The surface this antibody Fv covers on the bacterial iron donor protein CyaY is strongly acidic. It runs from the end of a helix through a carboxylate-rich loop to neighbouring strands and a turn.

Target sequence: MDDAEFDHVARDELRNLEDAFEGIDPDEVEVSTSDGVLRLDLRDGTRIVINSHRAARQIWMAAVASAWHFDPAGEGVWRAPKTGEELRPTLQRLLQERIGLALSL

Starting design: VH: QVQLVQSGAEVKKPGSSVKVSCKASGYTFTSFRIHWVRQAPGQGLEWMGVINPTFGSADYNQRFKGRVTITADESTSTAYMELSSLRSEDTAVYYCARRDEVIKAFAYWGQGTLVTVSS VL: DIVMTQTPLSLSVTPGQPASISCRSSRSVLATDGIYLLHWYLQKPGQSPQLLIYKASNRAIGVPDRFSGSGSGTDFTLKISRVEAEDVGVYYCSQELRTPRTFGQGTKLEIK

Predicted starting complex, target first:
């Protein structure tokens, strides 16, 4: 996967994630994007940061004391190579655990 | 019980700045955002912005872009709203407000701070 | 911005008579959990706003049952079944789903 292809699929995923918060009360999750970084500020004080890392061909997510590095696995799936965790289910779990938010991604 | 107590009235000249304080008590300050709402004489309510005290991150009504700064000081449980480049139309009562977590509406309001901008 | 349009902007009501205030939003105020983040506030003369109705139809604590809220989609109504002298003030609807949060222009209620 070359740089241009990676940037395209990563940018599309970050946009799709941002769009998924449409209709979510901003006091539950404040969503912002700056310089290609998606930031989610949760009501409980948790911050989730999601961005792309071109050199690694990954999307990175950080929350609390944890970080995930997801490879593109085809058909919009992003998967951590060591654990098999996927980006969207992991994010859904974090939202449910931290603030009880049920969001379908 | 939740209380929001604001600083006193101010008289300002055009072109200057004003900083209004909102001291919170009766709850864990960092667990809730503080909102700012203003009301010009004889006019309706206008939402100005919000601060998350945990991260110090604020979000603003774009109408005030570049002129409003909202901050919070966790050590004093106090939020601040600063409005710069004041004009006569900024004459208003400025309120801080907090949502109730279950009701999800502004259940708690400060007493208001009158800011008068006159030449 | 979601524009909140109230009608009428002024009411003059004989005590004991009903009153009705309309609020229309320019876009949906329905959150994904099925809750309308549409609220009503009363500002009595010389006071801060106070919460009257939340989530379109729920009375805040201490609000008399002569106040009711209803509506769906983008059209919402506040009703007072029998107006009393203590009901004087300005009524605001608000949407608190989207930034910027926005208020209607207010409806001033007076006793005739």

All structures and binding outcomes here are computed, and none is backed by experiment. Binder residues carry H: (heavy chain) or L: (light chain), and target residues have no prefix. Numbering is sequential along each chain.

At the start, H:R33, H:R99 and L:R101 gather around D27, the light chain lies over E22 through P26, and CDR-H2 reaches D41, G45 and R47.

## Trial 1

Q: If the binder carried H:I103L, would its predicted binding get stronger?

A: No, it would stay about the same. Neither isomer keeps hold of the target from this CDR-H3 position, so the starting sequence remains the working design.

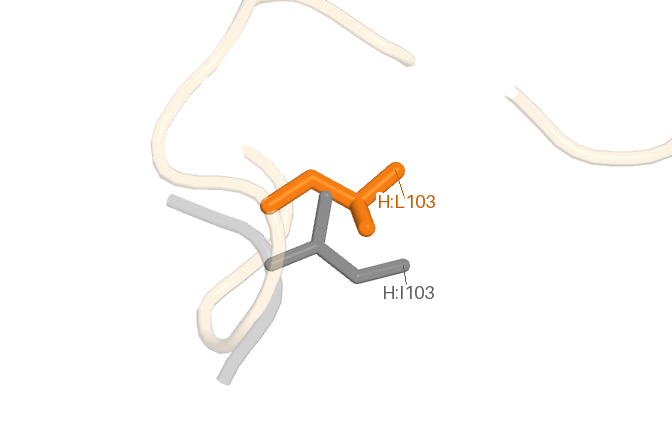
H:I103L, with the old side chain gray and the new orange; target residues, blue elsewhere, are too distant to draw. Each close-up shows one of several predicted models, with close polar atoms joined by dashes; the text counts only contacts that most of the models share.

## Trial 2

Q: Would L:L37M be a step backward?

A: No, the prediction is more like standing still. Leucine in CDR-L1 rests against D25, while methionine makes no lasting contact, suggesting that this packing is dispensable. Leucine stays.

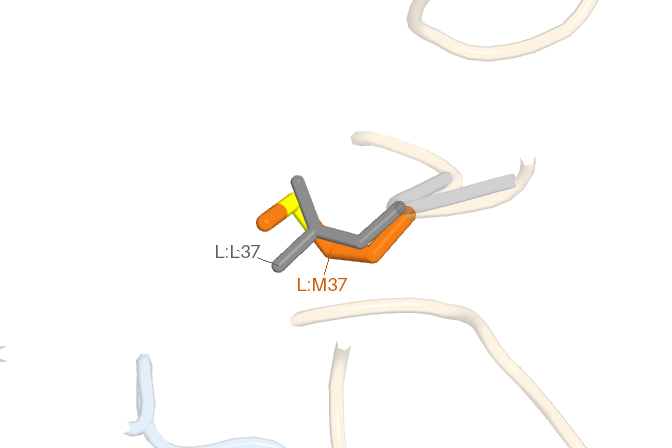
L:L37M, with the old binder laid onto the new pose and no target residue near enough to draw.

## Trial 3

Q: Relative to the working design, is H:T54V a tighter or looser binder?

A: Tighter, as modelled, and it is kept. Both side chains in CDR-H2 only graze G45, so local contacts do not explain the benefit of trading a hydroxyl for a methyl. A new salt bridge elsewhere, from H:K104 to E28, may contribute.

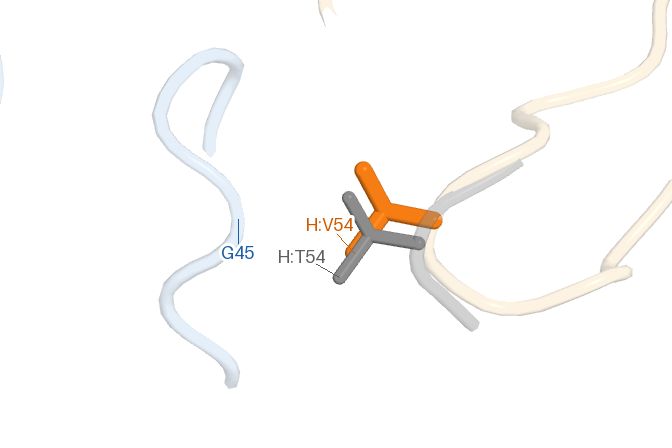
H:T54V beside G45.

## Trial 4

Q: Would H:S57G strengthen binding?

A: Yes, predicted binding gets stronger, and the substitution is carried forward. This CDR-H2 serine by now only brushes E30, D41 and R47; glycine brushes R47 alone. The pose shifts: H:R33 gains a salt bridge with D27, H:V50 meets E30, and H:N52 hydrogen-bonds to the L42 backbone. H:H35 loses its hydrogen bond to D27, and H:F55 leaves D41 and R47. The gain may come from this reseating.

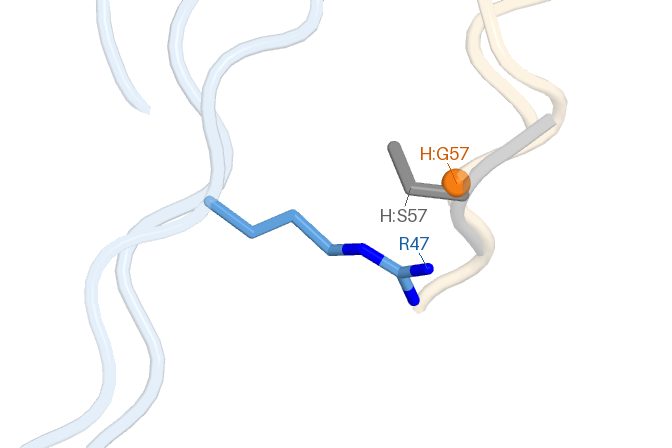
H:S57G near R47, with the old binder laid onto the new pose.

## Trial 5

Q: Would H:R33G with L:A31S set the binder back?

A: Yes, predicted binding worsens sharply, and both are dropped. H:R33 in CDR-H1 hydrogen-bonds to the backbones of D27 and D41, and also packs and pairs its charge with D27. L:A31 in CDR-L1 merely skims G23. The variant cannot be placed reliably. Losing arginine is the likelier cause, though this pair does not isolate it.

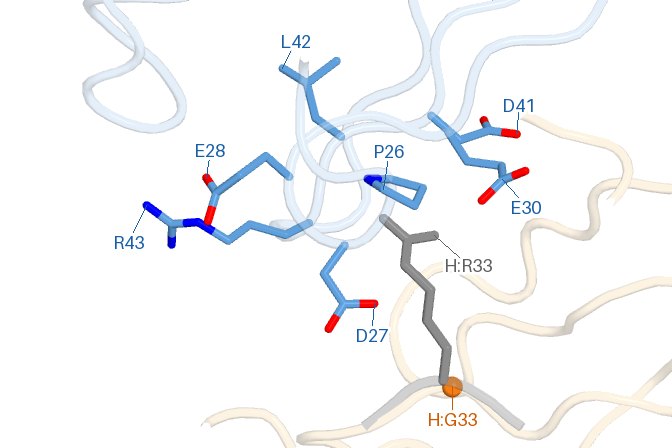
H:R33G laid onto the earlier pose, with target residues including D27, E30 and D41.

## Trial 6

Q: Does L:L30V bind more tightly or loosely than the working design?

A: Neither; computed affinity is about equal. Leucine and the shorter valine both scarcely reach G23 from CDR-L1, so little seems to be at stake. Leucine stays.

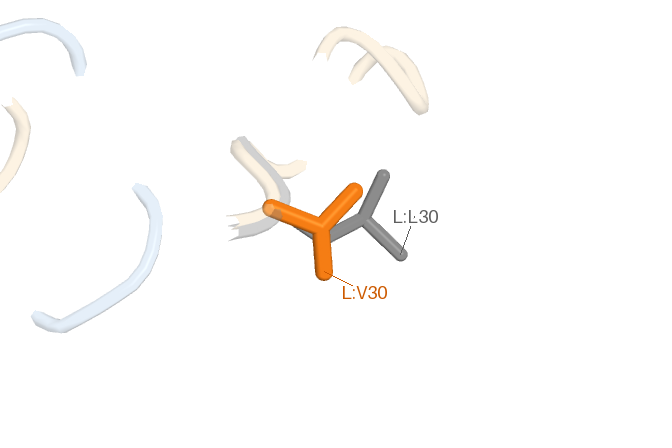
L:L30V, with no target residue close enough to show.

## Trial 7

Q: If the binder carried H:R33M, would binding get stronger?

A: No, it is predicted to weaken greatly, with no dependable pose. Methionine is long and flexible but cannot supply the salt bridge to D27 or the hydrogen bonds to the D27 and D41 backbones. As glycine also lacks these abilities, the charged guanidinium group probably matters most. Arginine stays.

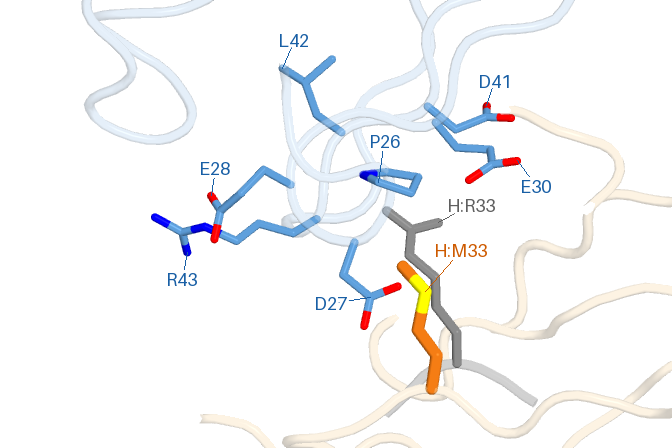
H:R33M among target residues including P26, D27 and D41.

## Trial 8

Q: Would L:A31N with L:T99F be a step backward?

A: Yes, a large one in predicted binding, and neither is kept. Beforehand, L:A31 grazes G23 and L:T99 in CDR-L3 hydrogen-bonds to E30; afterward, no trustworthy pose emerges. Phenylalanine cannot make that bond, and either larger side chain could crowd the interface, so the cause is unresolved.

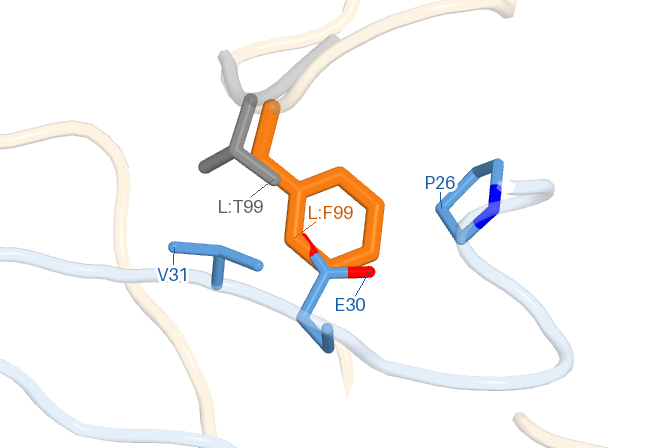
L:T99F laid onto the earlier pose, near P26, E30 and V31.

## Trial 9

Q: Is the variant with H:F55G and L:T99S tighter or looser than the working design?

A: Tighter, by prediction, and both are adopted. In CDR-H2, the ring lying against G45 gives way to a glycine whose backbone hydrogen-bonds to R47. Serine loses threonine's hydrogen bond to E30 and only brushes E30 and V31.

H:R33 moves its salt bridge from D27 to D41, H:N52 gains a hydrogen bond to D41, and H:V54 settles against D44. Hydrogen bonds from H:A58 to R39 and H:D59 to S32 disappear. CDR-H2 may fit the turn better, but neither substitution can be credited alone.

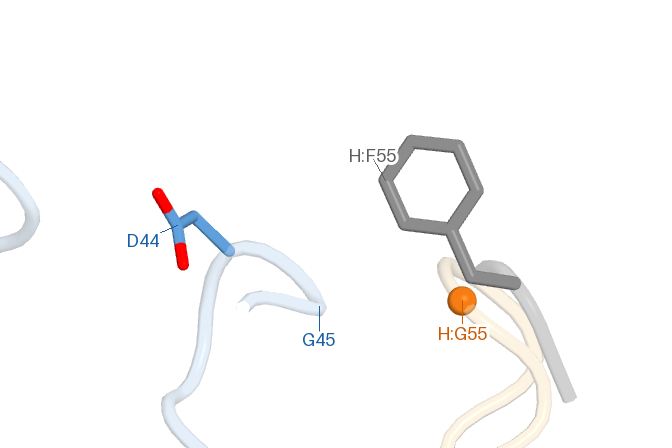
H:F55G beside D44 and G45.

## Trial 10

Q: Would L:R101K make binding stronger?

A: No, it is expected to weaken instead. Lysine keeps this CDR-L3 position's salt bridge with E30 but loses the packing against P26, while H:R33 and H:R99 stop packing against D27. New links from H:K104 to D27 and L:S99 to E30 apparently do not compensate. Charge alone seems insufficient, and arginine stays.

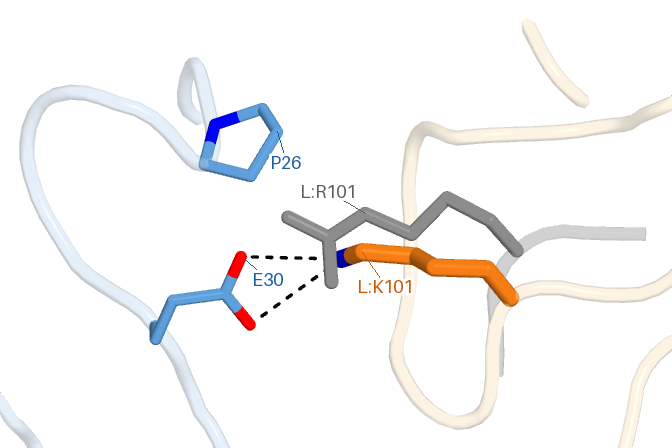
L:R101K with P26 and E30.

## Trial 11

Q: Would H:G57N set the binder back?

A: No, modelled binding holds roughly level. Where glycine grazes D41 and R47, asparagine presses against both and hydrogen-bonds to the G45 backbone. H:A58 and H:D59 gain hydrogen bonds too, but D41 loses its bonds with H:R33 and H:N52 and ends up near the like-charged H:D59. Gains and losses plausibly cancel, and glycine stays.

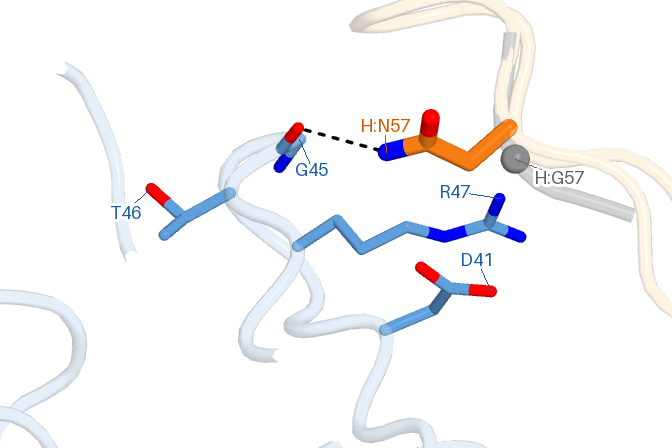
H:G57N with D41, G45, T46 and R47.

## Trial 12

Q: Is H:D59S a tighter or looser binder than the working design?

A: Neither; predicted affinity roughly matches. Serine keeps this CDR-H2 position's packing against E30 and removes a close pairing of negative charges. That repulsion apparently costs little, and aspartate remains.

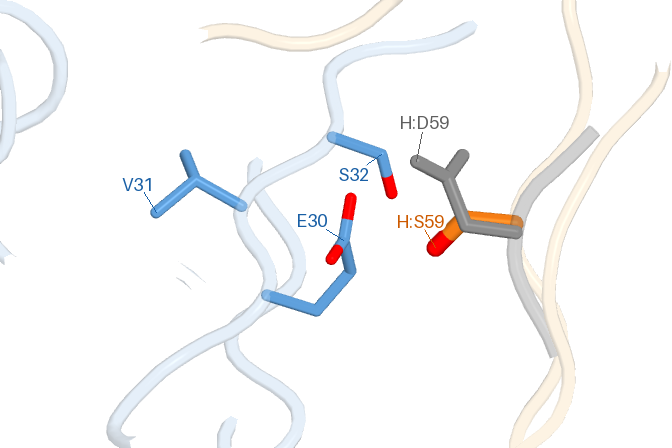
H:D59S with E30, V31 and S32.

## Trial 13

Q: If the binder carried H:V54Y, would it bind more strongly?

A: No, computed binding weakens, so valine stays. Both residues lie against D44, and the contacts leave the loss unexplained. The aromatic ring may be too bulky beside this turn.

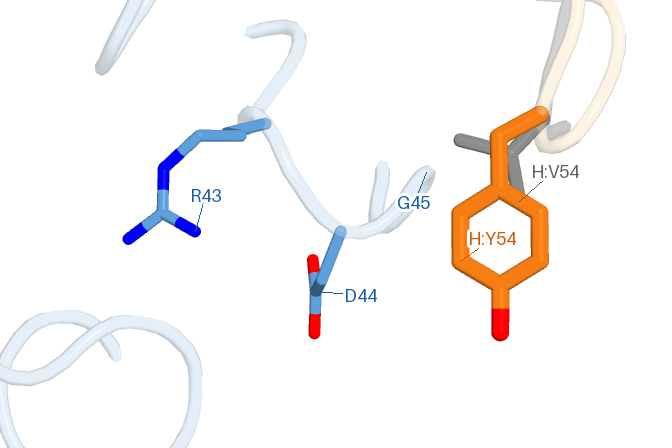
H:V54Y with R43, D44 and G45.

## Trial 14

Q: Would H:R99Q be a step backward?

A: Yes, predicted binding is far worse, and the pose becomes uncertain. This CDR-H3 arginine forms salt bridges with D25 and D27 and lies against D27. Glutamine can donate hydrogen bonds but is neutral, which suggests that the acidic loop needs a positive partner here. Arginine stays.

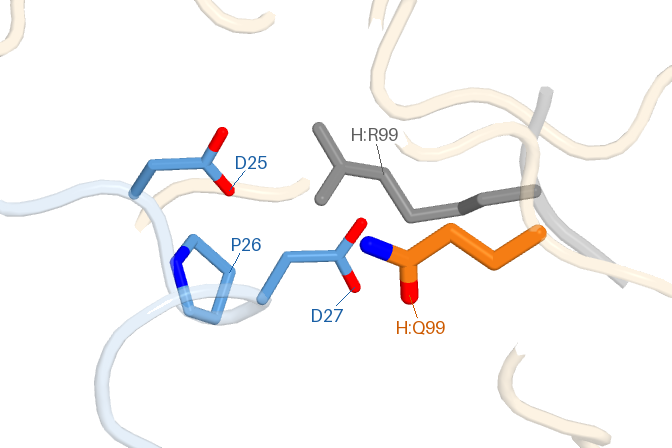
H:R99Q laid onto the earlier pose, with D25, P26 and D27.

## Trial 15

Q: Do H:G57V and L:R101S together tighten or loosen binding?

A: They loosen it greatly in the prediction, and both are discarded. Serine loses arginine's contacts with P26 and E30. Valine packs against D41, which glycine only grazes, while hydrogen bonds from H:N52 to D41 and H:G55 to R47 vanish. New contacts from H:K104 to D25 and L:R98 to E18 do not rescue the pair. Losing arginine probably contributes, given trial 10, but valine may too.

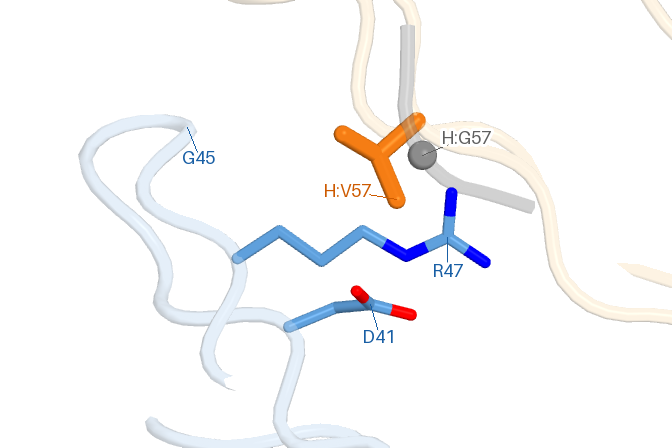
H:G57V with D41, G45 and R47.

## Trial 16

Q: Would L:E96D cost the binder ground?

A: No, predicted binding hardly moves. Both acidic side chains in CDR-L3 just skim P26. Elsewhere, H:K104 gains contacts with D25 and D27, while H:R33 stops packing against D27. Glutamate stays.

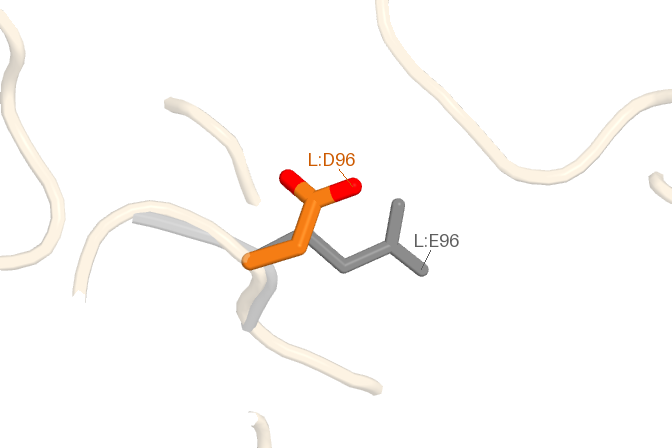
L:E96D, with no target residue within drawing range.

## The resulting design

The overall best is the working design from trial 9, carrying H:T54V, H:F55G, H:S57G and L:T99S. It is predicted to bind far better than the start, with a confidently modelled interface.

Final design: VH: QVQLVQSGAEVKKPGSSVKVSCKASGYTFTSFRIHWVRQAPGQGLEWMGVINPVGGGADYNQRFKGRVTITADESTSTAYMELSSLRSEDTAVYYCARRDEVIKAFAYWGQGTLVTVSS VL: DIVMTQTPLSLSVTPGQPASISCRSSRSVLATDGIYLLHWYLQKPGQSPQLLIYKASNRAIGVPDRFSGSGSGTDFTLKISRVEAEDVGVYYCSQELRSPRTFGQGTKLEIK

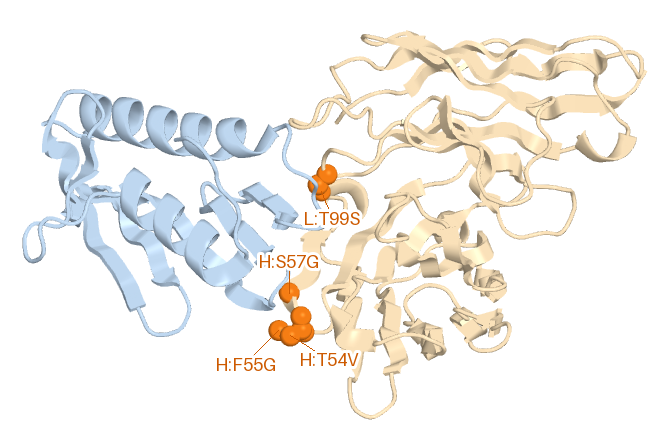
The final complex, with the target pale blue, the binder pale orange and side chains that differ from the start as orange spheres.

## What CyaY wants from a binder

The predictions favor arginines facing the acidic patch: H:R33 at D27 and D41, H:R99 at D25 and D27, and L:R101 at P26 and E30. L:T32, L:L97 and L:R98 cover E22 and G23, though no trial tests them.

In CDR-H2, they favor compact residues: valine at H:54 against D44, glycine or asparagine at H:57, and glycine at H:55, tested only alongside serine at L:99. The modest changes at H:59, H:103, L:30, L:37 and L:96 make little difference.

They argue against neutral replacements for the three arginines, even lysine at L:101, tyrosine at H:54, and the combination of L:A31N with L:T99F.